The target is an AMP-binding enzyme C-terminal domain-containing protein from an unclassified Anabaena, possibly just one domain of it. The site spans a helix, a strand and nearby loops, and the binder is an 83-residue minibinder.

Target sequence: MQLDHHSQVLVTSLNQSFAYQEIEVAIRSSLTVDDCVVIERQTEQGKPELVAYIVPSGLFAPEQLLSHLQTILPRELMPTVFVPISTIPLTDAI

Starting binder: SSYIFYNVIVRAGGREAVLNVSIYTRQRDGEVRSSQRVLFPEGNPNFPRFYFRLRSDLSDEELEREARRILDEIAARYGLEIV

Modelled complex:
């Protein structure tokens, strides 16, 4: 039995939500990271890639972070790019 | 220090999407943050992501209530219908 179109749309978006949560939780469990955000972007060839923007807790330590993540994340969920940033801007009050 | 994570189904101009809410506490200083994003199945890279600091003296139930208040305001501001 096949899911209808609306069910397939929701499943796709829910799977993305769970993947981002799993990756961000794993990154925040590292002592080298104060905060992070994971986004998906497309390369110029149109392939999806995961980019992790990292607020380092001290010096940016991507190799230590990668070693940490390799012990807890499935390979399919590993970010391919780590970008240091100084802060994640807060949204103004709504 | 636990993570709170849930999804709300929304409709934007006839398209269904997921509004994701994540609430977490930073280990270093105990600051509580909320991240909210709308996930369209076909993608929408220009749709904004929302990022807030929450009071750190709130219970989990109070944090969920505050996050739901913010979610309602986001939905109203961006014309999203909570399904």
């Amino acid at each position: 039995m096949q899911l209808d179109h609306h069910s397939q749309v929701l499943v796709t978006s829910l799977n993305q939500s769970f993947a981002y949560q799993e990756i961000e939780v794993a990154i925040r469990s590292s002592l080298t990271v104060d905060d992070c955000v994971v986004i998906e972007r497309q390369t110029e060839q149109g392939k999806p890639e995961l980019v992790a923007y990292i607020v380092p807790s001290g010096l940016f330590a991507p190799e230590q972070l990668l070693s940490h993540l390799q012990t807890i994340l499935p390979r399919e969920l590993m970010p391919t790019v780590f970008v240091p940033i100084s802060t994640i801007p807060l949204t103004d009050a709504i | 220090s636990s993570y709170i994570f849930y999804n709300v189904i929304v409709r934007a101009g006839g398209r269904e999407a997921v509004l994701n809410v994540s609430i977490y506490t930073r280990q270093r200083d105990g600051e509580v943050r909320s991240s909210q994003r709308v996930l369209f199945p076909e993608g929408n890279p220009n749709f904004p992501r929302f990022y807030f600091r929450l009071r750190s003296d709130l219970s989990d139930e109070e944090l969920e209530r505050e996050a739901r208040r913010i979610l309602d305001e986001i939905a109203a501001r961006y014309g999203l219908e909570i399904v």

All structures and binding changes here are computational predictions, not observations. Each mutant is made from the running best, initially the starting binder, and compared with it. Residues belong to the binder unless marked as the target's.

How does R33->I + L39->Y + F50->E change binding to the target?

Prediction: It sharply erodes modelled binding, leaving no reliable pose. On strand 3, R33 forms a salt bridge with target D35, which isoleucine cannot do, and L39 lies against target Q16, S17 and Y20, where tyrosine may be too bulky. F50, on strand 4, only grazes target T91. No single mutation can be blamed.

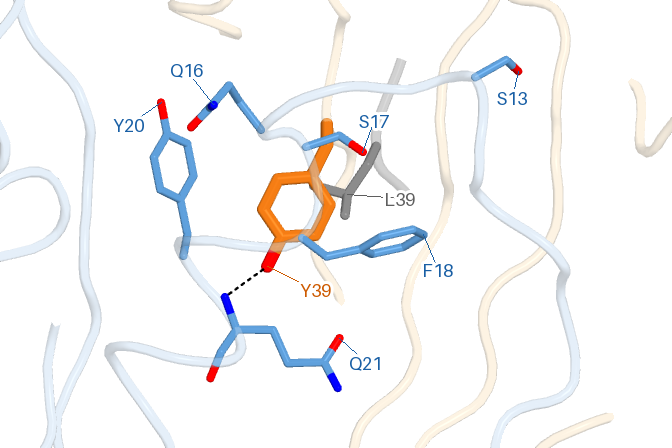
L39->Y near target Q16, S17 and Y20, with the old side chain gray, the new one orange and target residues blue. In every panel, a dashed line is a polar contact in that particular model; a bond that most other predictions lack is treated as absent in the text.

How would R37->Q change the binder's engagement with the target?

Prediction: It greatly weakens predicted engagement. From strand 3, R37 rests on target Y20, pairs with target E24 and hydrogen-bonds to the backbone of target V38. The mutant has no dependable placement, probably because glutamine lacks the charge and reach for these jobs.

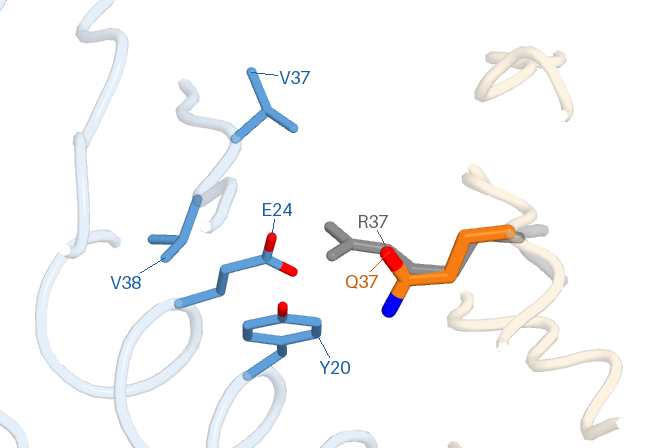
R37->Q overlaid on the earlier pose, with target Y20, E24 and V38.

Is N7->D deleterious to binding of the target?

Prediction: Yes, it is computed to be severely deleterious, with no convincing complex. N7, on strand 1, touches target L14 and hydrogen-bonds to target S17. Aspartate has nearly the same shape, so the likely trouble is its charge or the loss of the amide's hydrogen-bond donor.

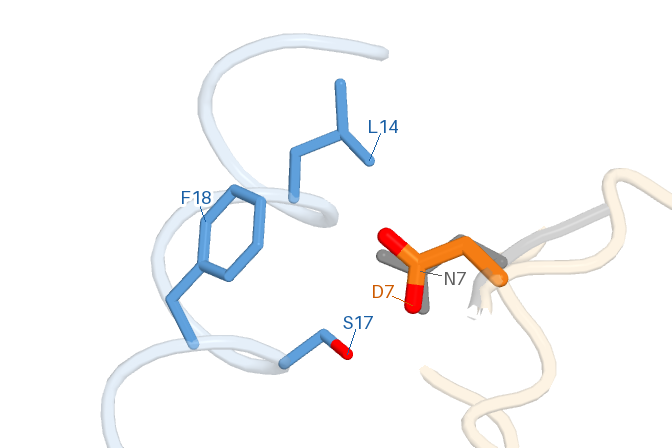
N7->D overlaid on the earlier pose, with target L14, S17 and F18.

Quick sanity check on Y51->M: gain, loss, or wash?

Prediction: A large loss in expected binding. Y51, on strand 4, sits against target I88 and L90 while its backbone hydrogen-bonds to target T91. Methionine has the same backbone, yet the pose becomes uncertain, suggesting that the ring helps hold this pairing in place.

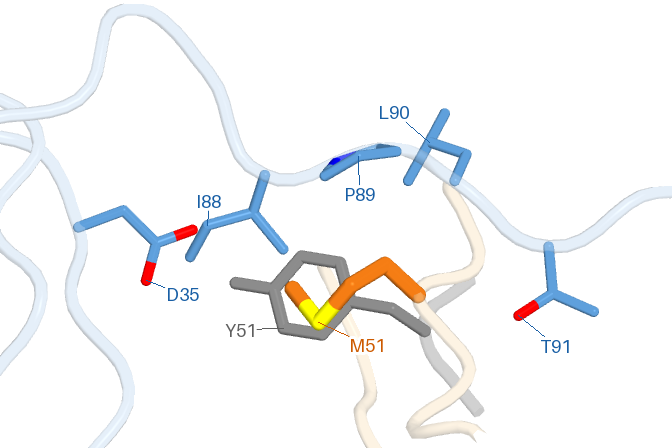
Y51->M overlaid on the earlier pose, with target I88, L90 and T91.

Briefly, what does S2->R + Q27->R + L39->V do to binding?

Prediction: It boosts predicted binding, and this mutant becomes the running best. Loop position 2 has no lasting contact before or after. In another loop, Q27 only brushes target R28, S29 and L31, whereas R27 settles against target L31. V39 keeps leucine's contacts with target S17 and Y20 but gives up target S13 and Q16.

The binder also shifts: N7 now meets target F18 and hydrogen-bonds to target Q21, and V18 reaches target S17. The smaller valine may let the sheet reseat on the target helix, but the credit belongs to the set.

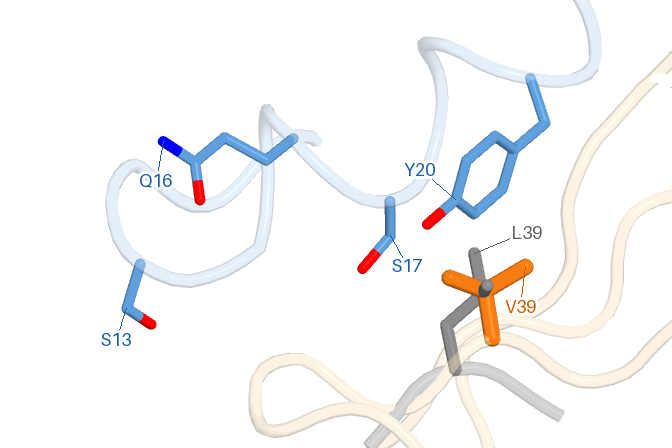
L39->V beside target S13, Q16, S17 and Y20.

How would F5->L + R26->I + F52->N alter engagement with the target?

Prediction: Modelled engagement is far weaker, and no clear pose emerges. F5 on strand 1 covers target Q21 and V25, R26 on strand 2 lies against target D35, and F52 on strand 4 meets target T91 and I94. Losing either ring, or the positive charge beside an aspartate, could be responsible.

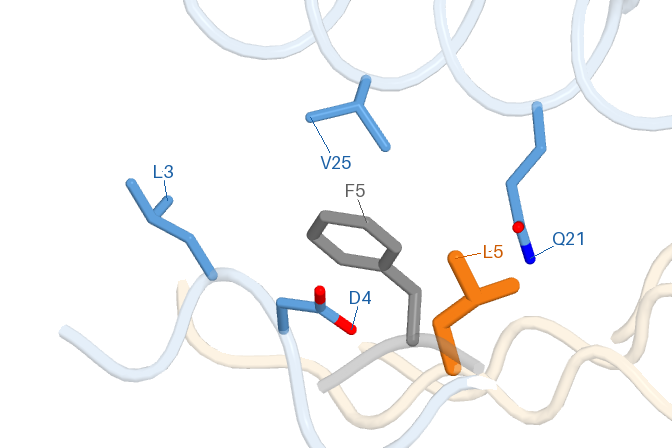
F5->L overlaid on the earlier pose, with target Q21 and V25.

Is I9->L + R28->S + R33->Y deleterious to binding?

Prediction: Yes, predicted binding falls. Position 9, on strand 1, loses its faint touch on target L14. In the loop, S28 hydrogen-bonds to target D34 but lacks arginine's bonds to the backbone of target P56 and S57. Y33 still meets target L90, without the salt bridge to target D35 or the bond to the backbone of target I88. The binder shifts, and new contacts, including a salt bridge from R26 to target D34, apparently fail to compensate.

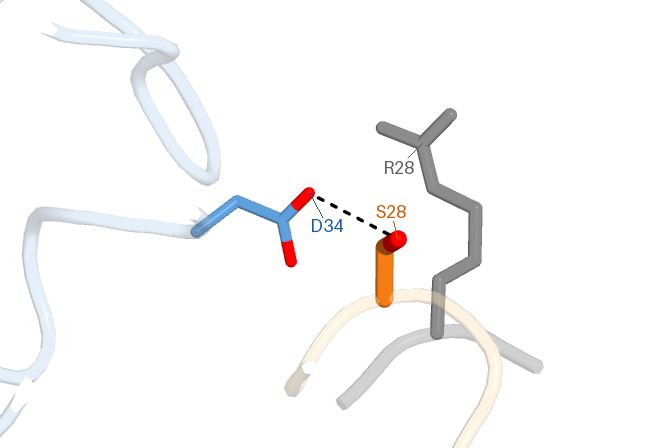
R28->S beside target D34, with the old binder overlaid on the new pose.

Quick check on R49->I: gain, loss, or wash?

Prediction: A gain in computed binding, and I49 is carried forward in the running best. R49, in a loop, leans on target I39, while isoleucine only skims target V37, I39 and T91. These light contacts do not explain the gain well. Perhaps removing a charge from a largely nonpolar patch helps.

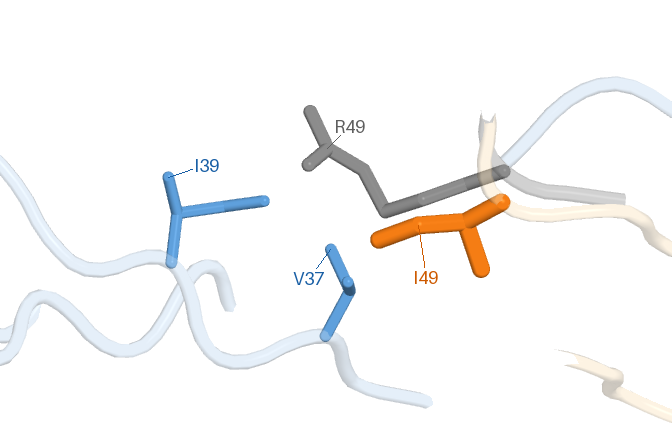
R49->I beside target V37 and I39.

In short, how does F5->W + R27->I + R53->W change binding?

Prediction: It badly erodes expected binding, with no trustworthy pose. In the running best, R27 now hydrogen-bonds to the backbone of target R28, S30 and V33, which an isoleucine side chain cannot do. Tryptophan may also fit poorly where F5 meets target Q21 and V25, or where R53, on strand 4, meets target L90. The effects cannot be separated here.

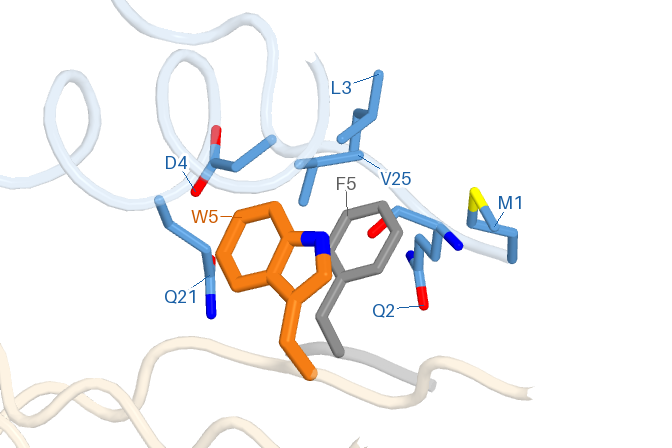
F5->W overlaid on the earlier pose, with target Q21 and V25.

What would F5->I + R27->L + V39->L do to the binder's engagement?

Prediction: It weakens modelled engagement greatly, leaving the placement unresolved. Isoleucine removes the flat ring over target Q21 and V25, and L27 cannot donate arginine's side-chain hydrogen bonds. L39 restores the starting residue near target S17 and Y20. Since the starting binder accommodates it, the other two are likelier culprits, though neither is isolated.

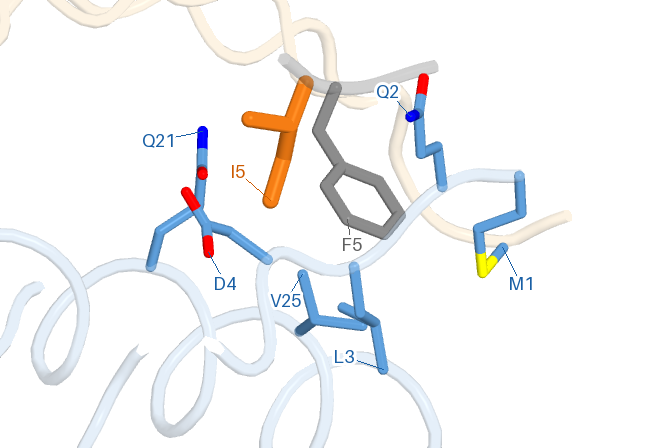
F5->I overlaid on the earlier pose, with target Q21 and V25.

Does F5->L + Y6->F + E31->D harm binding of the target?

Prediction: Yes, the predicted harm is large, and no settled complex results. Y6, on strand 1, bonds to target Q21 through its backbone, which phenylalanine retains, and E31, on strand 3, hardly reaches target L90. That casts suspicion on losing the F5 ring, although the Y6 hydroxyl could matter indirectly.

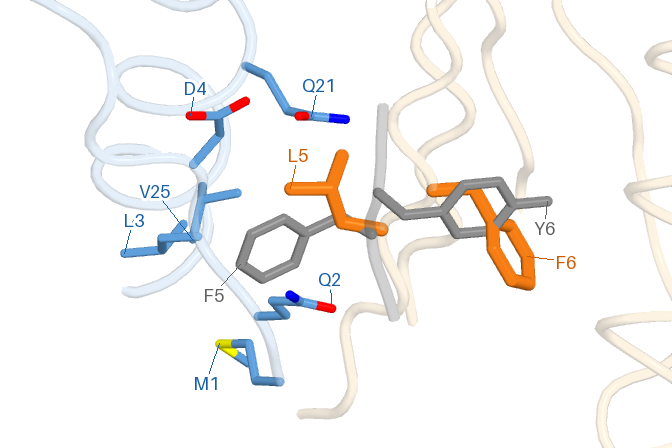
F5->L + Y6->F overlaid on the earlier pose, with target Q21 and V25.

Is R37->M a gain, a loss, or a wash?

Prediction: A heavy loss in computed binding, without a reliable pose. Methionine could plausibly still lie on target Y20, but it cannot replace the salt bridge to target E24 or the bond to the backbone of target V38. With glutamine also failing, the charged tip of arginine looks important.

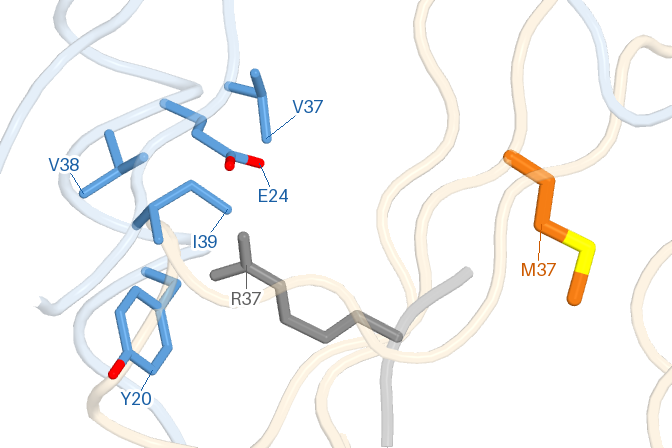
R37->M overlaid on the earlier pose, with target Y20, E24 and V38.

How does R53->I affect binding?

Prediction: It steeply erodes predicted binding, and the pose becomes doubtful. R53 only rests against target L90, a neighbor that ought to suit isoleucine, so the contacts do not explain this result. Arginine's length or charge may matter.

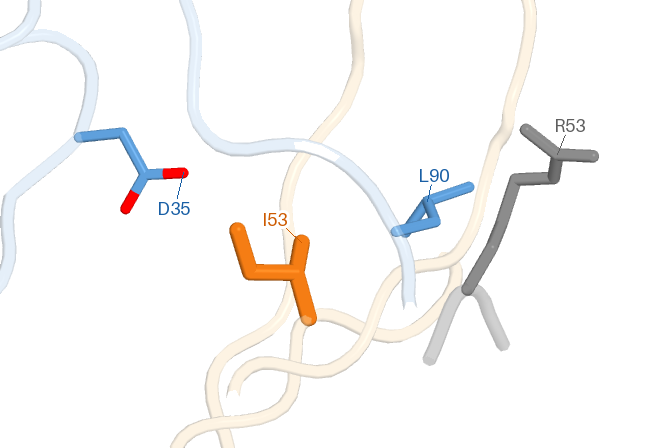
R53->I overlaid on the earlier pose, with target D35 and L90.

How would V18->G + R26->A + R77->Y change engagement with the target?

Prediction: Expected engagement is much weaker, with no credible placement. Glycine strips away the strand 2 side chain that meets target S17 and F18, and may loosen the strand. Alanine shortens the residue facing target D35. On helix 1, tyrosine replaces an arginine that touches target I94 and bonds to its backbone. Any of these could contribute.

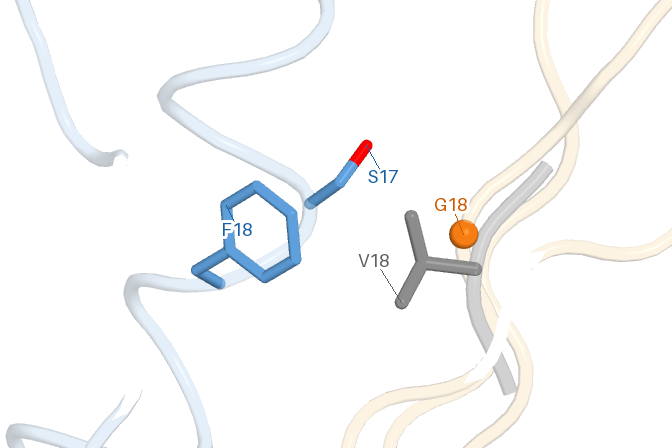
V18->G overlaid on the earlier pose, with target S17 and F18.

Is Y6->R deleterious to binding?

Prediction: Yes, modelled binding drops steeply. The backbone bond from Y6 to target Q21 disappears, and R6 merely grazes target F18. As the binder moves, F5 leaves target Q21 and V25, and N7 loses its bond to target Q21. New contacts from Y3 to target Q21 and F50 to target T91 seem a poor exchange. The side chain at position 6 probably helps position strand 1.

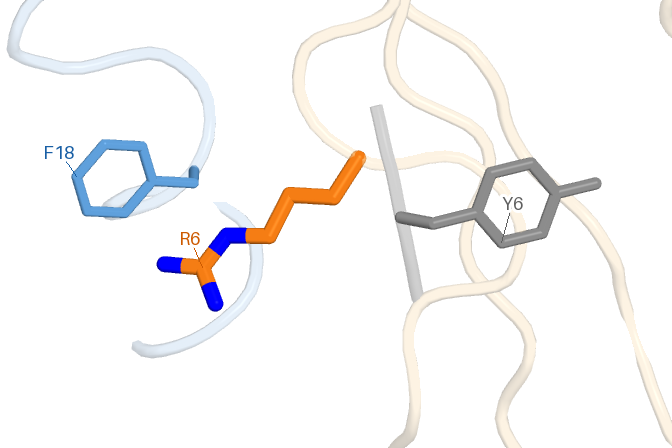
Y6->R near target F18, with the old binder overlaid on the new pose.

Quick sanity check on F52->W: gain, loss, or wash?

Prediction: A loss in predicted binding. F52 touches both target T91 and I94, while tryptophan keeps only the latter. F50 picks up target T91, but N7 and V18 lose target F18, and P41 loses target L14. The larger ring may disturb how the distant side of the sheet meets the target helix.

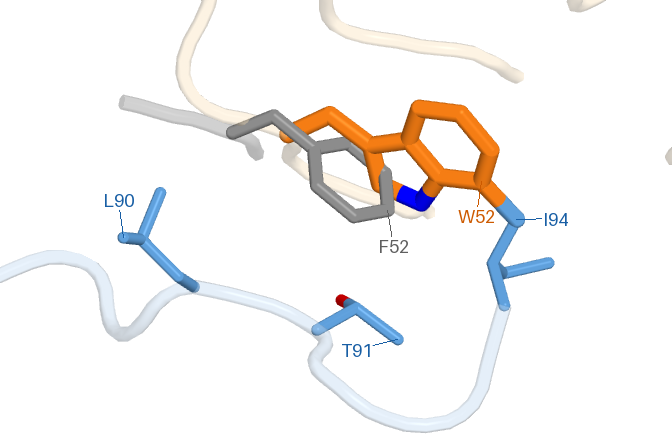
F52->W beside target L90, T91 and I94.

Briefly, how does R33->I + I49->R + F50->E change binding?

Prediction: It strongly erodes computed binding. I33 keeps target L90 but loses the salt bridge to target D35 and the bond to target I88. E50 only skims target T91 and I94, whereas F50 sits against the latter. The restored R49 gains a salt bridge to target E24, yet the binder shifts, breaking hydrogen bonds from Y6 and V21 to target Q21 and from N20 to target S17. Reversing the favorable R49->I probably contributes, but each mutation's share is unknown.

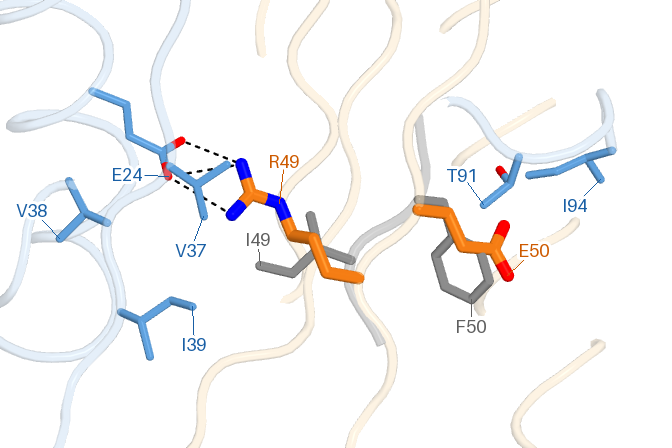
I49->R + F50->E with target E24, V37, I39, T91 and I94.

The best design overall carries S2->R + Q27->R + L39->V + R49->I. It is predicted to bind far better than the starting binder, with a confidently modelled interface.

Final binder: SRYIFYNVIVRAGGREAVLNVSIYTRRRDGEVRSSQRVVFPEGNPNFPIFYFRLRSDLSDEELEREARRILDEIAARYGLEIV

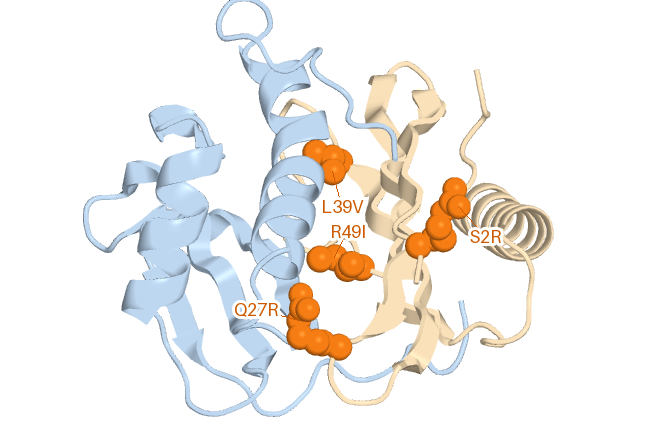
The whole final complex, with the target pale blue, the binder pale orange and side chains that differ from the start as orange spheres.

Along the target helix, the predictions favor phenylalanine at binder position 5 over target Q21 and V25, tyrosine at 6, and a neutral amide at 7. N7, S22 and the backbones of Y6 and V21 all hydrogen-bond to target Q21. Compact valines at 18 and 39 sit against target S17, though neither is tested alone.

Around the target's acidic residues, they favor arginine. The clearest case is R37, which links target E24 to the backbone of target V38. R33, paired with target D35, and R27, bonded to the target backbone, have support only from combined mutations.

At the target's I88 to I94 loop, they favor the rings of Y51 and F52, backbone pairing from Y51 to target T91, and arginine at 53. Beside target V37 and I39, isoleucine is preferred to arginine at 49.

The changes to avoid, on these predictions, are a neutral residue at 37, aspartate at 7, arginine at 6, methionine at 51, a bulkier ring at 52 and isoleucine at 53. Every mutant that replaces F5 also fares much worse, always alongside other mutations. A new salt bridge is no assurance of better predicted binding when established contacts are lost with it.